# Design review: a minibinder against a GYD domain-containing protein

The target is a bacterial GYD domain-containing protein.

Target sequence: MKWSVSVVAEGDRETTLDEIVALADAVATMSGIASGYGSMSYGAQMVIEAISADAAVEIAVPAFIQAAATANLPSWPVTRAEVIGEEQDMLDEE

Starting binder sequence: MSEMELLRLAYNLTKEAQEKGLMPSELMRRMNRTLKRIEDPEERRFLIYVFSIYLEQYIIWYKAASQ

The two are predicted to dock like this:
Amino acid sequence: MKWSVSVVAEGDRETTLDEIVALADAVATMSGIASGYGSMSYGAQMVIEAISADAAVEIAVPAFIQAAATANLPSWPVTRAEVIGEEQDMLDEE
Amino acid sequence: MSEMELLRLAYNLTKEAQEKGLMPSELMRRMNRTLKRIEDPEERRFLIYVFSIYLEQYIIWYKAASQ
Repeated sequence: MKWSVSVVAEGDRETTLDEIVALADAVATMSGIASGYGSMSYGAQMVIEAISADAAVEIAVPAFIQAAATANLPSWPVTRAEVIGEEQDMLDEE
Repeated sequence: MSEMELLRLAYNLTKEAQEKGLMPSELMRRMNRTLKRIEDPEERRFLIYVFSIYLEQYIIWYKAASQ
């Protein structure tokens, strides 16, 4: 099953476009899209293969932290991790 | 592709997804397929930025539409 997971880290300065592009390259293998340019954060939406929404978050957060490190982004705390999309939305309707 | 053409591409992609009510994961997959087709690094850099903006707005819309 595939899940769209949003993870955001927040810090004390604006991120640069080069930082967001580097993050985008690092998350591309997960069909990810990086965001946060011009804000006090960096984040990514990632497509995660997992059996459940909870498992998707458990996979996404470490993958995001590793991607940020690969992109040479500062080690800011993750402030949001949210499953958006497929299984969670359908299960909520049952 | 010019910046205007890239902007138009991103707009059309997200509007089509909105009309079809696609899950954000499907829009993201389409965005990444589009990025793979862009050979020029500067066009790719610009489109990465534009996609980040459009996806964020799409997720806001999607969450509101799902309420």

All structures and binding outcomes here are computer predictions, judged by how a model scores the interface, and none is measured.

## Helix 2 and the target's Ser31 region

The first variant applies Ser25Trp + Asn32Met + Ser66Asn to the binder. On helix 2, Ser25 rests on target Val47 and Asn32 hydrogen-bonds to the backbone of target Ser31 and Gly32; Ser66, on helix 3, has no steady partner. The variant scores far below the start. It cannot be placed reliably, so no new contacts explain the drop.

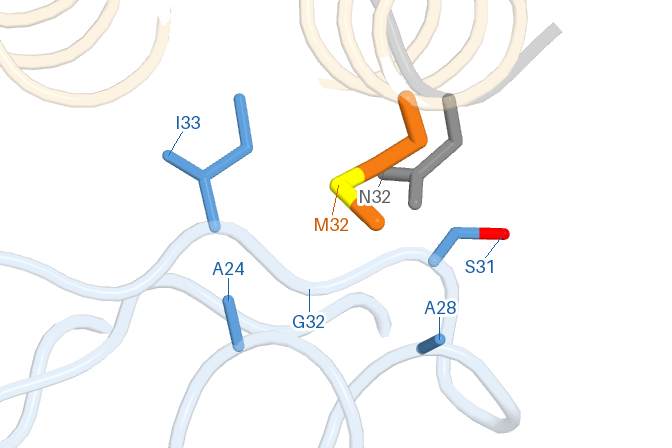
Asn32Met near target Ala28, Ser31 and Gly32, with the old side chain gray, the new one orange and target residues blue. These views use one predicted model apiece and draw its polar contacts as dashes; the text counts only contacts that most of the models share.

Asn32Met alone replaces the same hydrogen-bonding amide with a nonpolar side chain. It is predicted to bind far worse than the start, probably because methionine cannot keep the backbone hydrogen bonding.

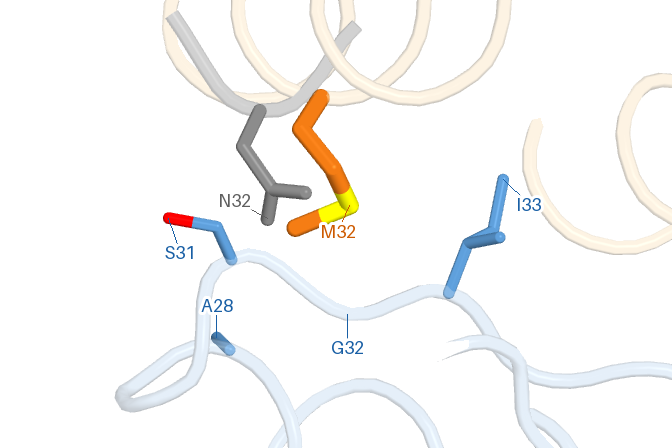
Asn32Met beside target Ser31, Gly32 and Ile33.

Tyr11Glu + Ser25Trp + Asn32Met joins both helix 2 mutations to one at Tyr11, a helix 1 residue without a lasting target contact. This scores below the start, and its uncertain placement leaves the cause open.

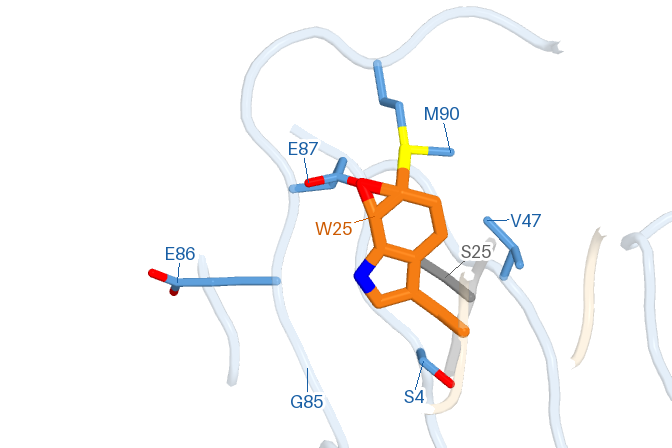
Ser25Trp near target Ser4, Val47 and Glu86.

Arg29Glu + Asn32Met + Tyr49Ile again replaces Asn32, along with the unengaged Arg29 on helix 2 and Tyr49, which meets target Tyr37 from helix 3. The combination is predicted to bind better and becomes the best design so far. Glu29 forms a salt bridge with target Lys2, Met32 lies against target Ala28 and Ser31, and Ile49 reaches target Leu17 as well as Tyr37. Since Met32 alone scores poorly, the new charge pair, the nonpolar packing at 49, or both presumably compensate for it or help seat it.

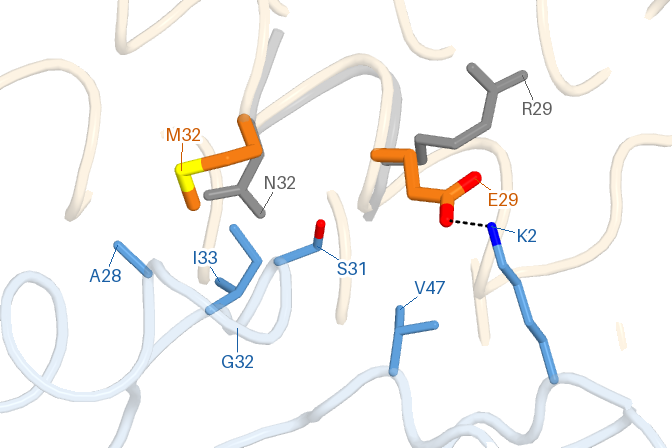
Asn32Met and Arg29Glu with target Lys2, Ala28 and Ser31.

## The salt bridges and their neighbors

Met32Arg + Ile49Leu + Lys63Glu alters the contacts just described at 32 and 49, and reverses the charge of helix 3's Lys63, which pairs with target Glu82 and touches Ile84. It is expected to hurt greatly. No dependable complex emerges, though repulsion from target Glu82 is a plausible contributor.

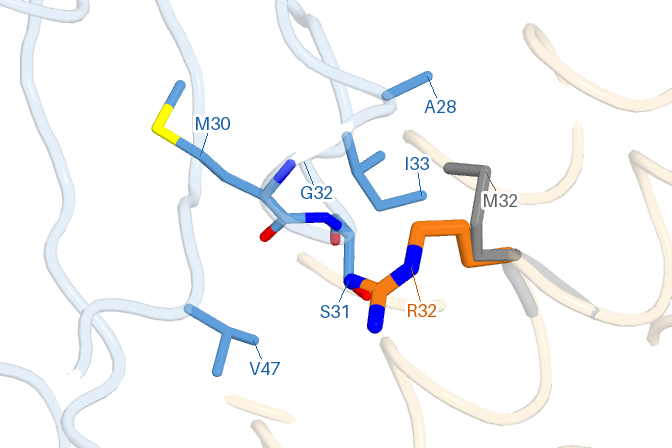
Met32Arg, overlaid on the earlier pose, near target Ala28 and Ser31.

Glu29Asp shortens the acid paired with target Lys2. Although the charge is conserved, the variant scores far below the best design so far and has no clear binding position. The salt bridge may need glutamate's longer reach.

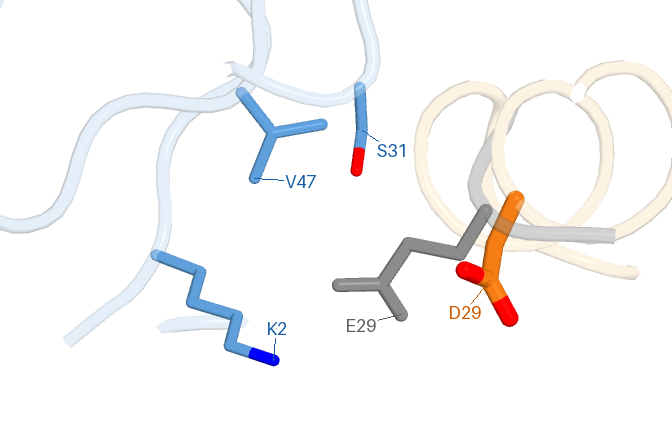
Glu29Asp with target Lys2, Ser31 and Val47.

Next comes Met23Ile + Pro24Asp + Arg45His. The binder's loop residue Met23 contacts target Glu86 and Leu91, Pro24 grazes target Ser4 and Ile84, and Arg45 on helix 3 pairs with target Asp18 while leaning on Val21. The set is predicted to destabilize the complex severely. Its geometry is unresolved, but histidine, short and mostly neutral, would probably give up the salt bridge.

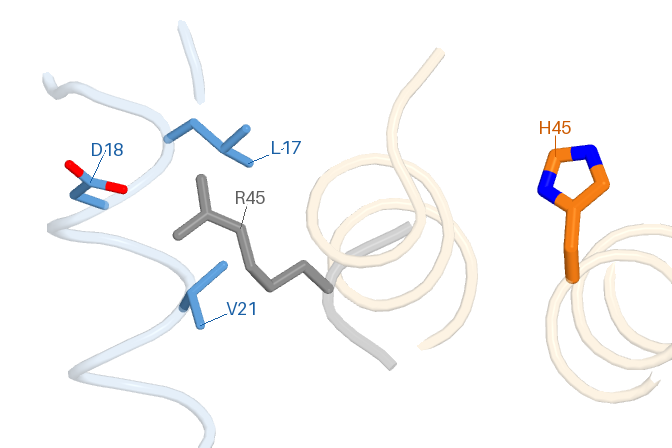
Arg45His, overlaid on the earlier pose, near target Leu17, Asp18 and Val21.

Met31Glu + Met32Glu + Lys63Leu replaces the methionines covering target Ile33, Ala28 and Ser31, and the partner of target Glu82. It is far inferior by the score, with no trustworthy placement. Acids on a largely nonpolar patch and a missing salt bridge could each be responsible.

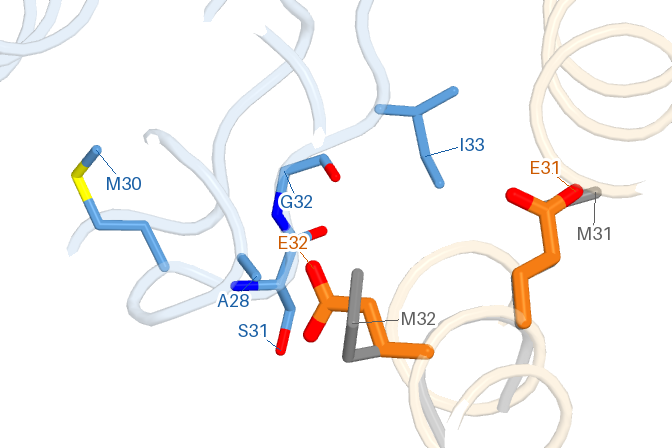
Met31Glu and Met32Glu, overlaid on the earlier pose, near target Ala28, Ser31 and Ile33.

## The face of the target's strands

Ser52Tyr enlarges a small helix 3 residue that sits against target Ser35. It is predicted to bind worse. The tyrosine touches target Ile33 as well as Ser35, so added contact alone does not help; the ring may crowd a close approach between helix and strand.

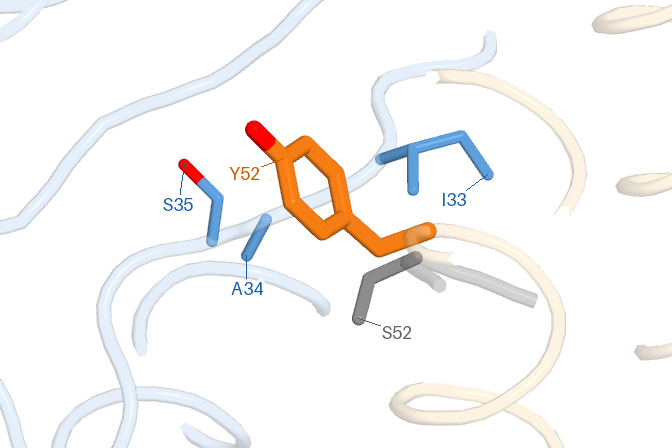
Ser52Tyr against target Ile33, Ala34 and Ser35.

Ser25Lys + Ile48Leu + Leu55His changes the contact with target Val47 and two helix 3 residues: Ile48, on target Ala24, and Leu55, on target Ile33 and Gln45. The variant falls far below the best design so far. Without a credible pose, the contacts offer no explanation.

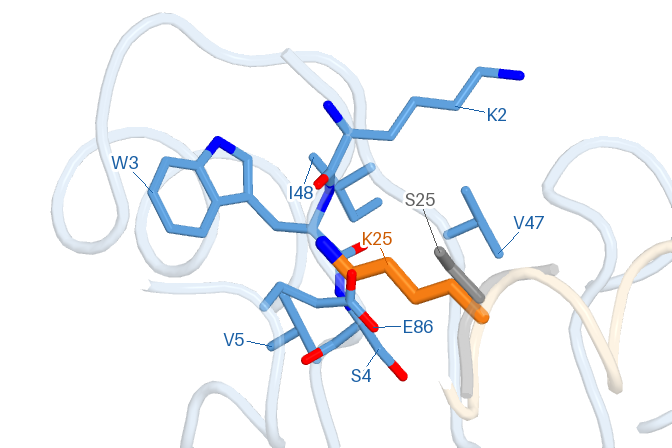
Ser25Lys, overlaid on the earlier pose, near target Lys2, Ser4 and Val47.

Ser25Glu changes only the residue on target Val47. It is expected to hurt badly, and the binder's position becomes uncertain. A carboxylate may be costly to strip of water beside valine.

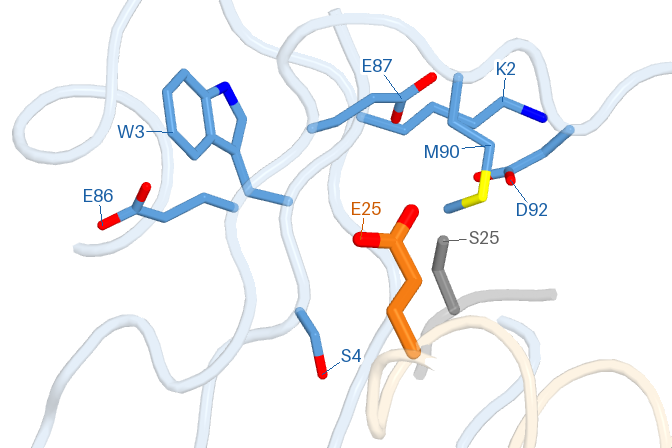
Ser25Glu near target Lys2, Ser4 and Glu86.

Leu55Asp puts a short acid where leucine meets target Ile33 and Gln45. Predicted binding is far worse, with no settled pose. Lost hydrophobic packing is a likely reason, and aspartate is also a poor helix former.

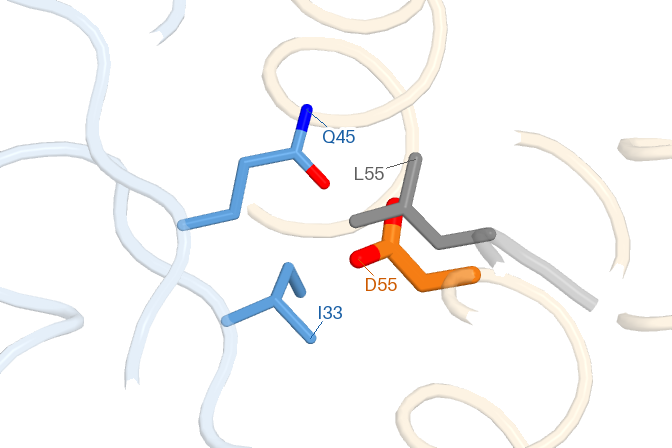
Leu55Asp with target Ile33 and Gln45.

Pro24Glu + Glu29Asn + Arg45Glu changes the proline skimming target Ser4 and Ile84, plus the partners of target Lys2 and Asp18. It is predicted to destabilize the complex greatly. No firm geometry is available, but neither salt bridge should survive, and Glu45 could repel target Asp18.

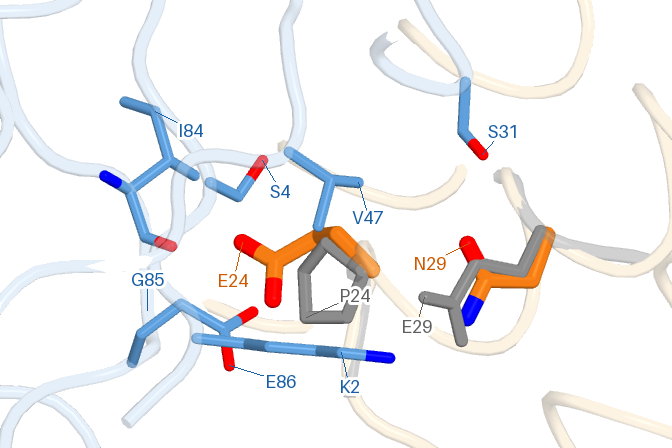
Glu29Asn and Pro24Glu, overlaid on the earlier pose, near target Lys2, Ser4 and Ile84.

Ser25Trp now appears alone, replacing the serine on target Val47. It scores above the best design so far and is carried forward. Trp25 keeps that contact and adds target Lys2, suggesting that a broad, uncharged ring suits this surface. Its earlier appearances included Asn32Met without Glu29 or Ile49, which may have masked its value.

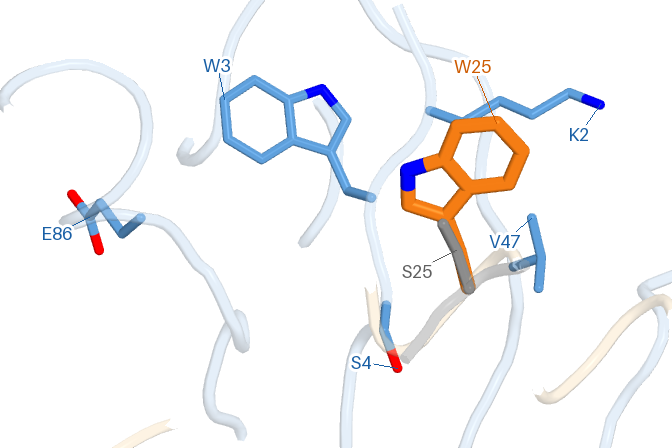
Ser25Trp with target Lys2, Ser4 and Val47.

## Helices 2 and 3 around target Ile33 and Gln45

Met32Tyr + Ile59Val + Ser66Trp changes the methionine on target Ala28 and Ser31, the isoleucine on target Gln45 and Ile84, and the unengaged Ser66. The result is far inferior by the score. Tyr32 keeps the same partners, Val59 loses target Gln45, and Trp66 only brushes target Met90. Reduced packing at 59 or excess bulk at 32 may be the cause.

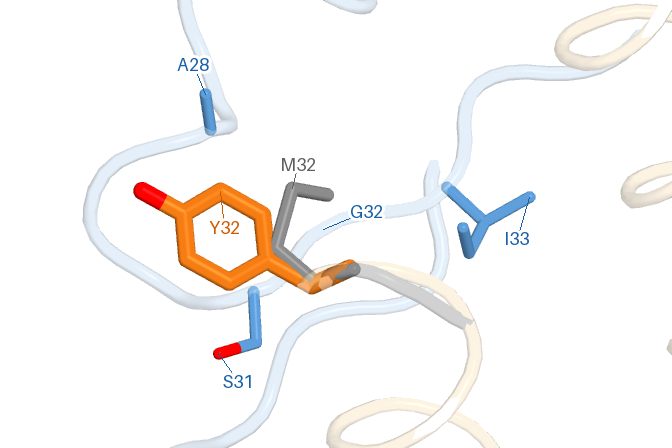
Met32Tyr beside target Ala28 and Ser31.

Met32Ile + Arg45Ile + Ile48Val replaces that methionine, the arginine on target Asp18 and Val21, and the isoleucine on target Ala24. It is predicted to bind worse. Ile32 trades target Ala28 for Ile33, Val48 stays on target Ala24, and Ile45 meets target Leu17 and Val21. That packing may not repay the lost salt bridge.

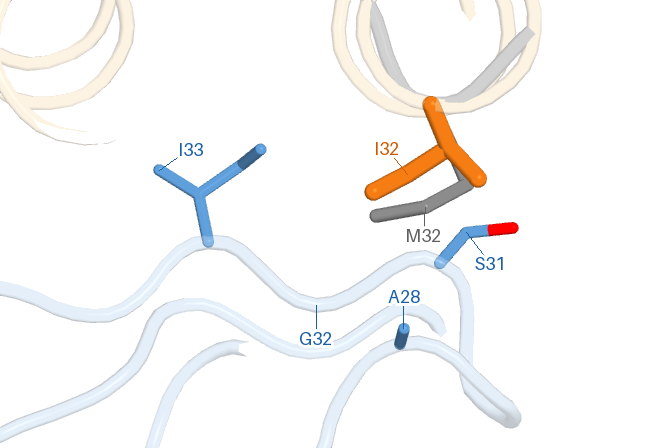
Met32Ile beside target Ala28, Ser31 and Ile33.

Trp25Gln + Ser52His + Ile59Tyr removes the ring on target Lys2 and Val47 and enlarges the residues facing target Ser35, Gln45 and Ile84. It scores far below the best design so far and cannot be positioned with confidence. Losing tryptophan and crowding position 52 would both fit the earlier single mutations.

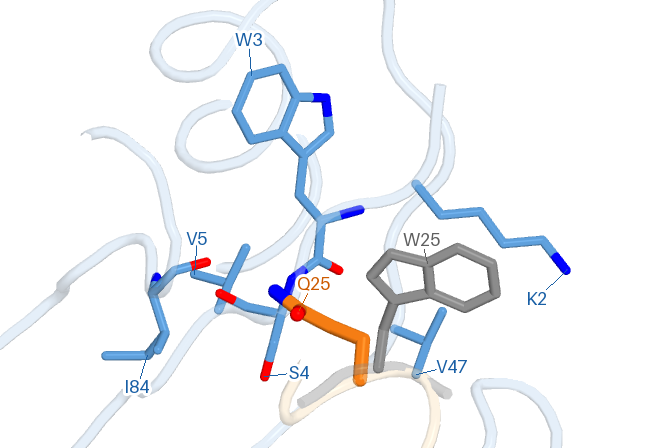
Trp25Gln, overlaid on the earlier pose, near target Lys2 and Val47.

In Gln18Lys + Met28Ile + Ser52Gly, Gln18 of helix 1 has no regular partner, Met28 lies across target Gln45, Met46 and Val47, and Ser52 meets target Ser35. The variant is predicted to stabilize the complex and is kept. Lys18 remains unengaged, Ile28 retains target Gln45 and Val47, and Gly52 lightly touches target Ile33, Ala34 and Ser35. Elsewhere in the binder, Glu56 gains a hydrogen bond to target Ser35, Trp25 reaches target Ser4 and Met32 reaches target Ile33, while Ile59 leaves target Ile84. Glycine may let helix 3 settle closer, although no variant isolates its effect.

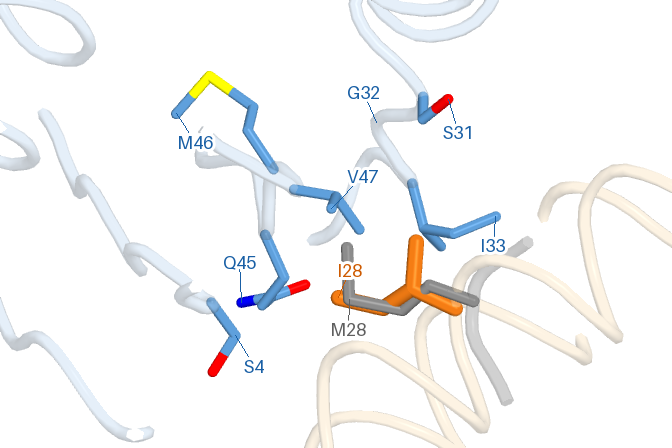
Met28Ile against target Gln45, Met46 and Val47.

Ile28Pro + Arg45Thr + Glu56Trp changes the packing on target Gln45 and Val47, the salt bridge to target Asp18 and the hydrogen bond to target Ser35. It is expected to hurt. Pro28 holds only target Val47, Thr45 rests on target Leu17 and Val21, and Trp56 just grazes target Ser6 and Arg80. The lost polar interactions probably matter, and proline may distort helix 2.

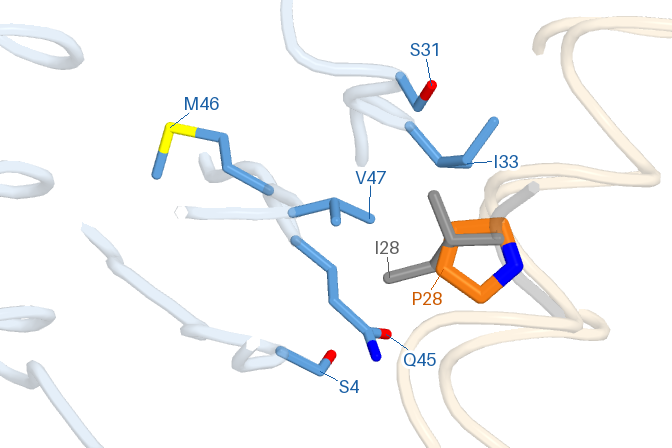
Ile28Pro near target Gln45 and Val47.

## The whole interface

The best design overall carries Gln18Lys + Ser25Trp + Met28Ile + Arg29Glu + Asn32Met + Tyr49Ile + Ser52Gly. It is predicted to bind far better than the start, with a confidently modelled interface.

Final binder sequence: MSEMELLRLAYNLTKEAKEKGLMPWELIERMMRTLKRIEDPEERRFLIIVFGIYLEQYIIWYKAASQ

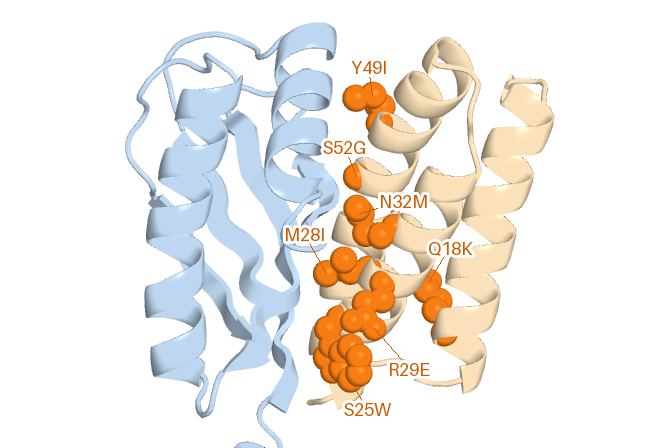
The final complex, with the target pale blue, the binder pale orange and side chains that differ from the start as orange spheres.

The predictions favor a nonpolar center flanked by matched charges. On the binder's helix 2, they favor tryptophan at 25 over target Lys2, Ser4 and Val47, and hydrophobic side chains at 28, 31 and 32 covering target Val47, Gln45, Ile33 and Ala28. Met32 is conditional, appearing in improved designs only alongside Glu29 and Ile49. On helix 3, aliphatic residues at 48 and 49 meet target Ala24, Leu17, Ile20 and Tyr37, while Leu55 and Ile59 lie on the strands. A very small residue appears to suit position 52, with Glu56 nearby to hydrogen-bond to target Ser35.

The favored charge pairs are binder Glu29 with target Lys2, binder Arg45 with target Asp18, and binder Lys63 with target Glu82, though the last two are changed only alongside other mutations. The clearest things to avoid, each predicted to weaken binding on its own, are an acid at 25 or 55, the shorter aspartate at 29 and a bulky ring at 52.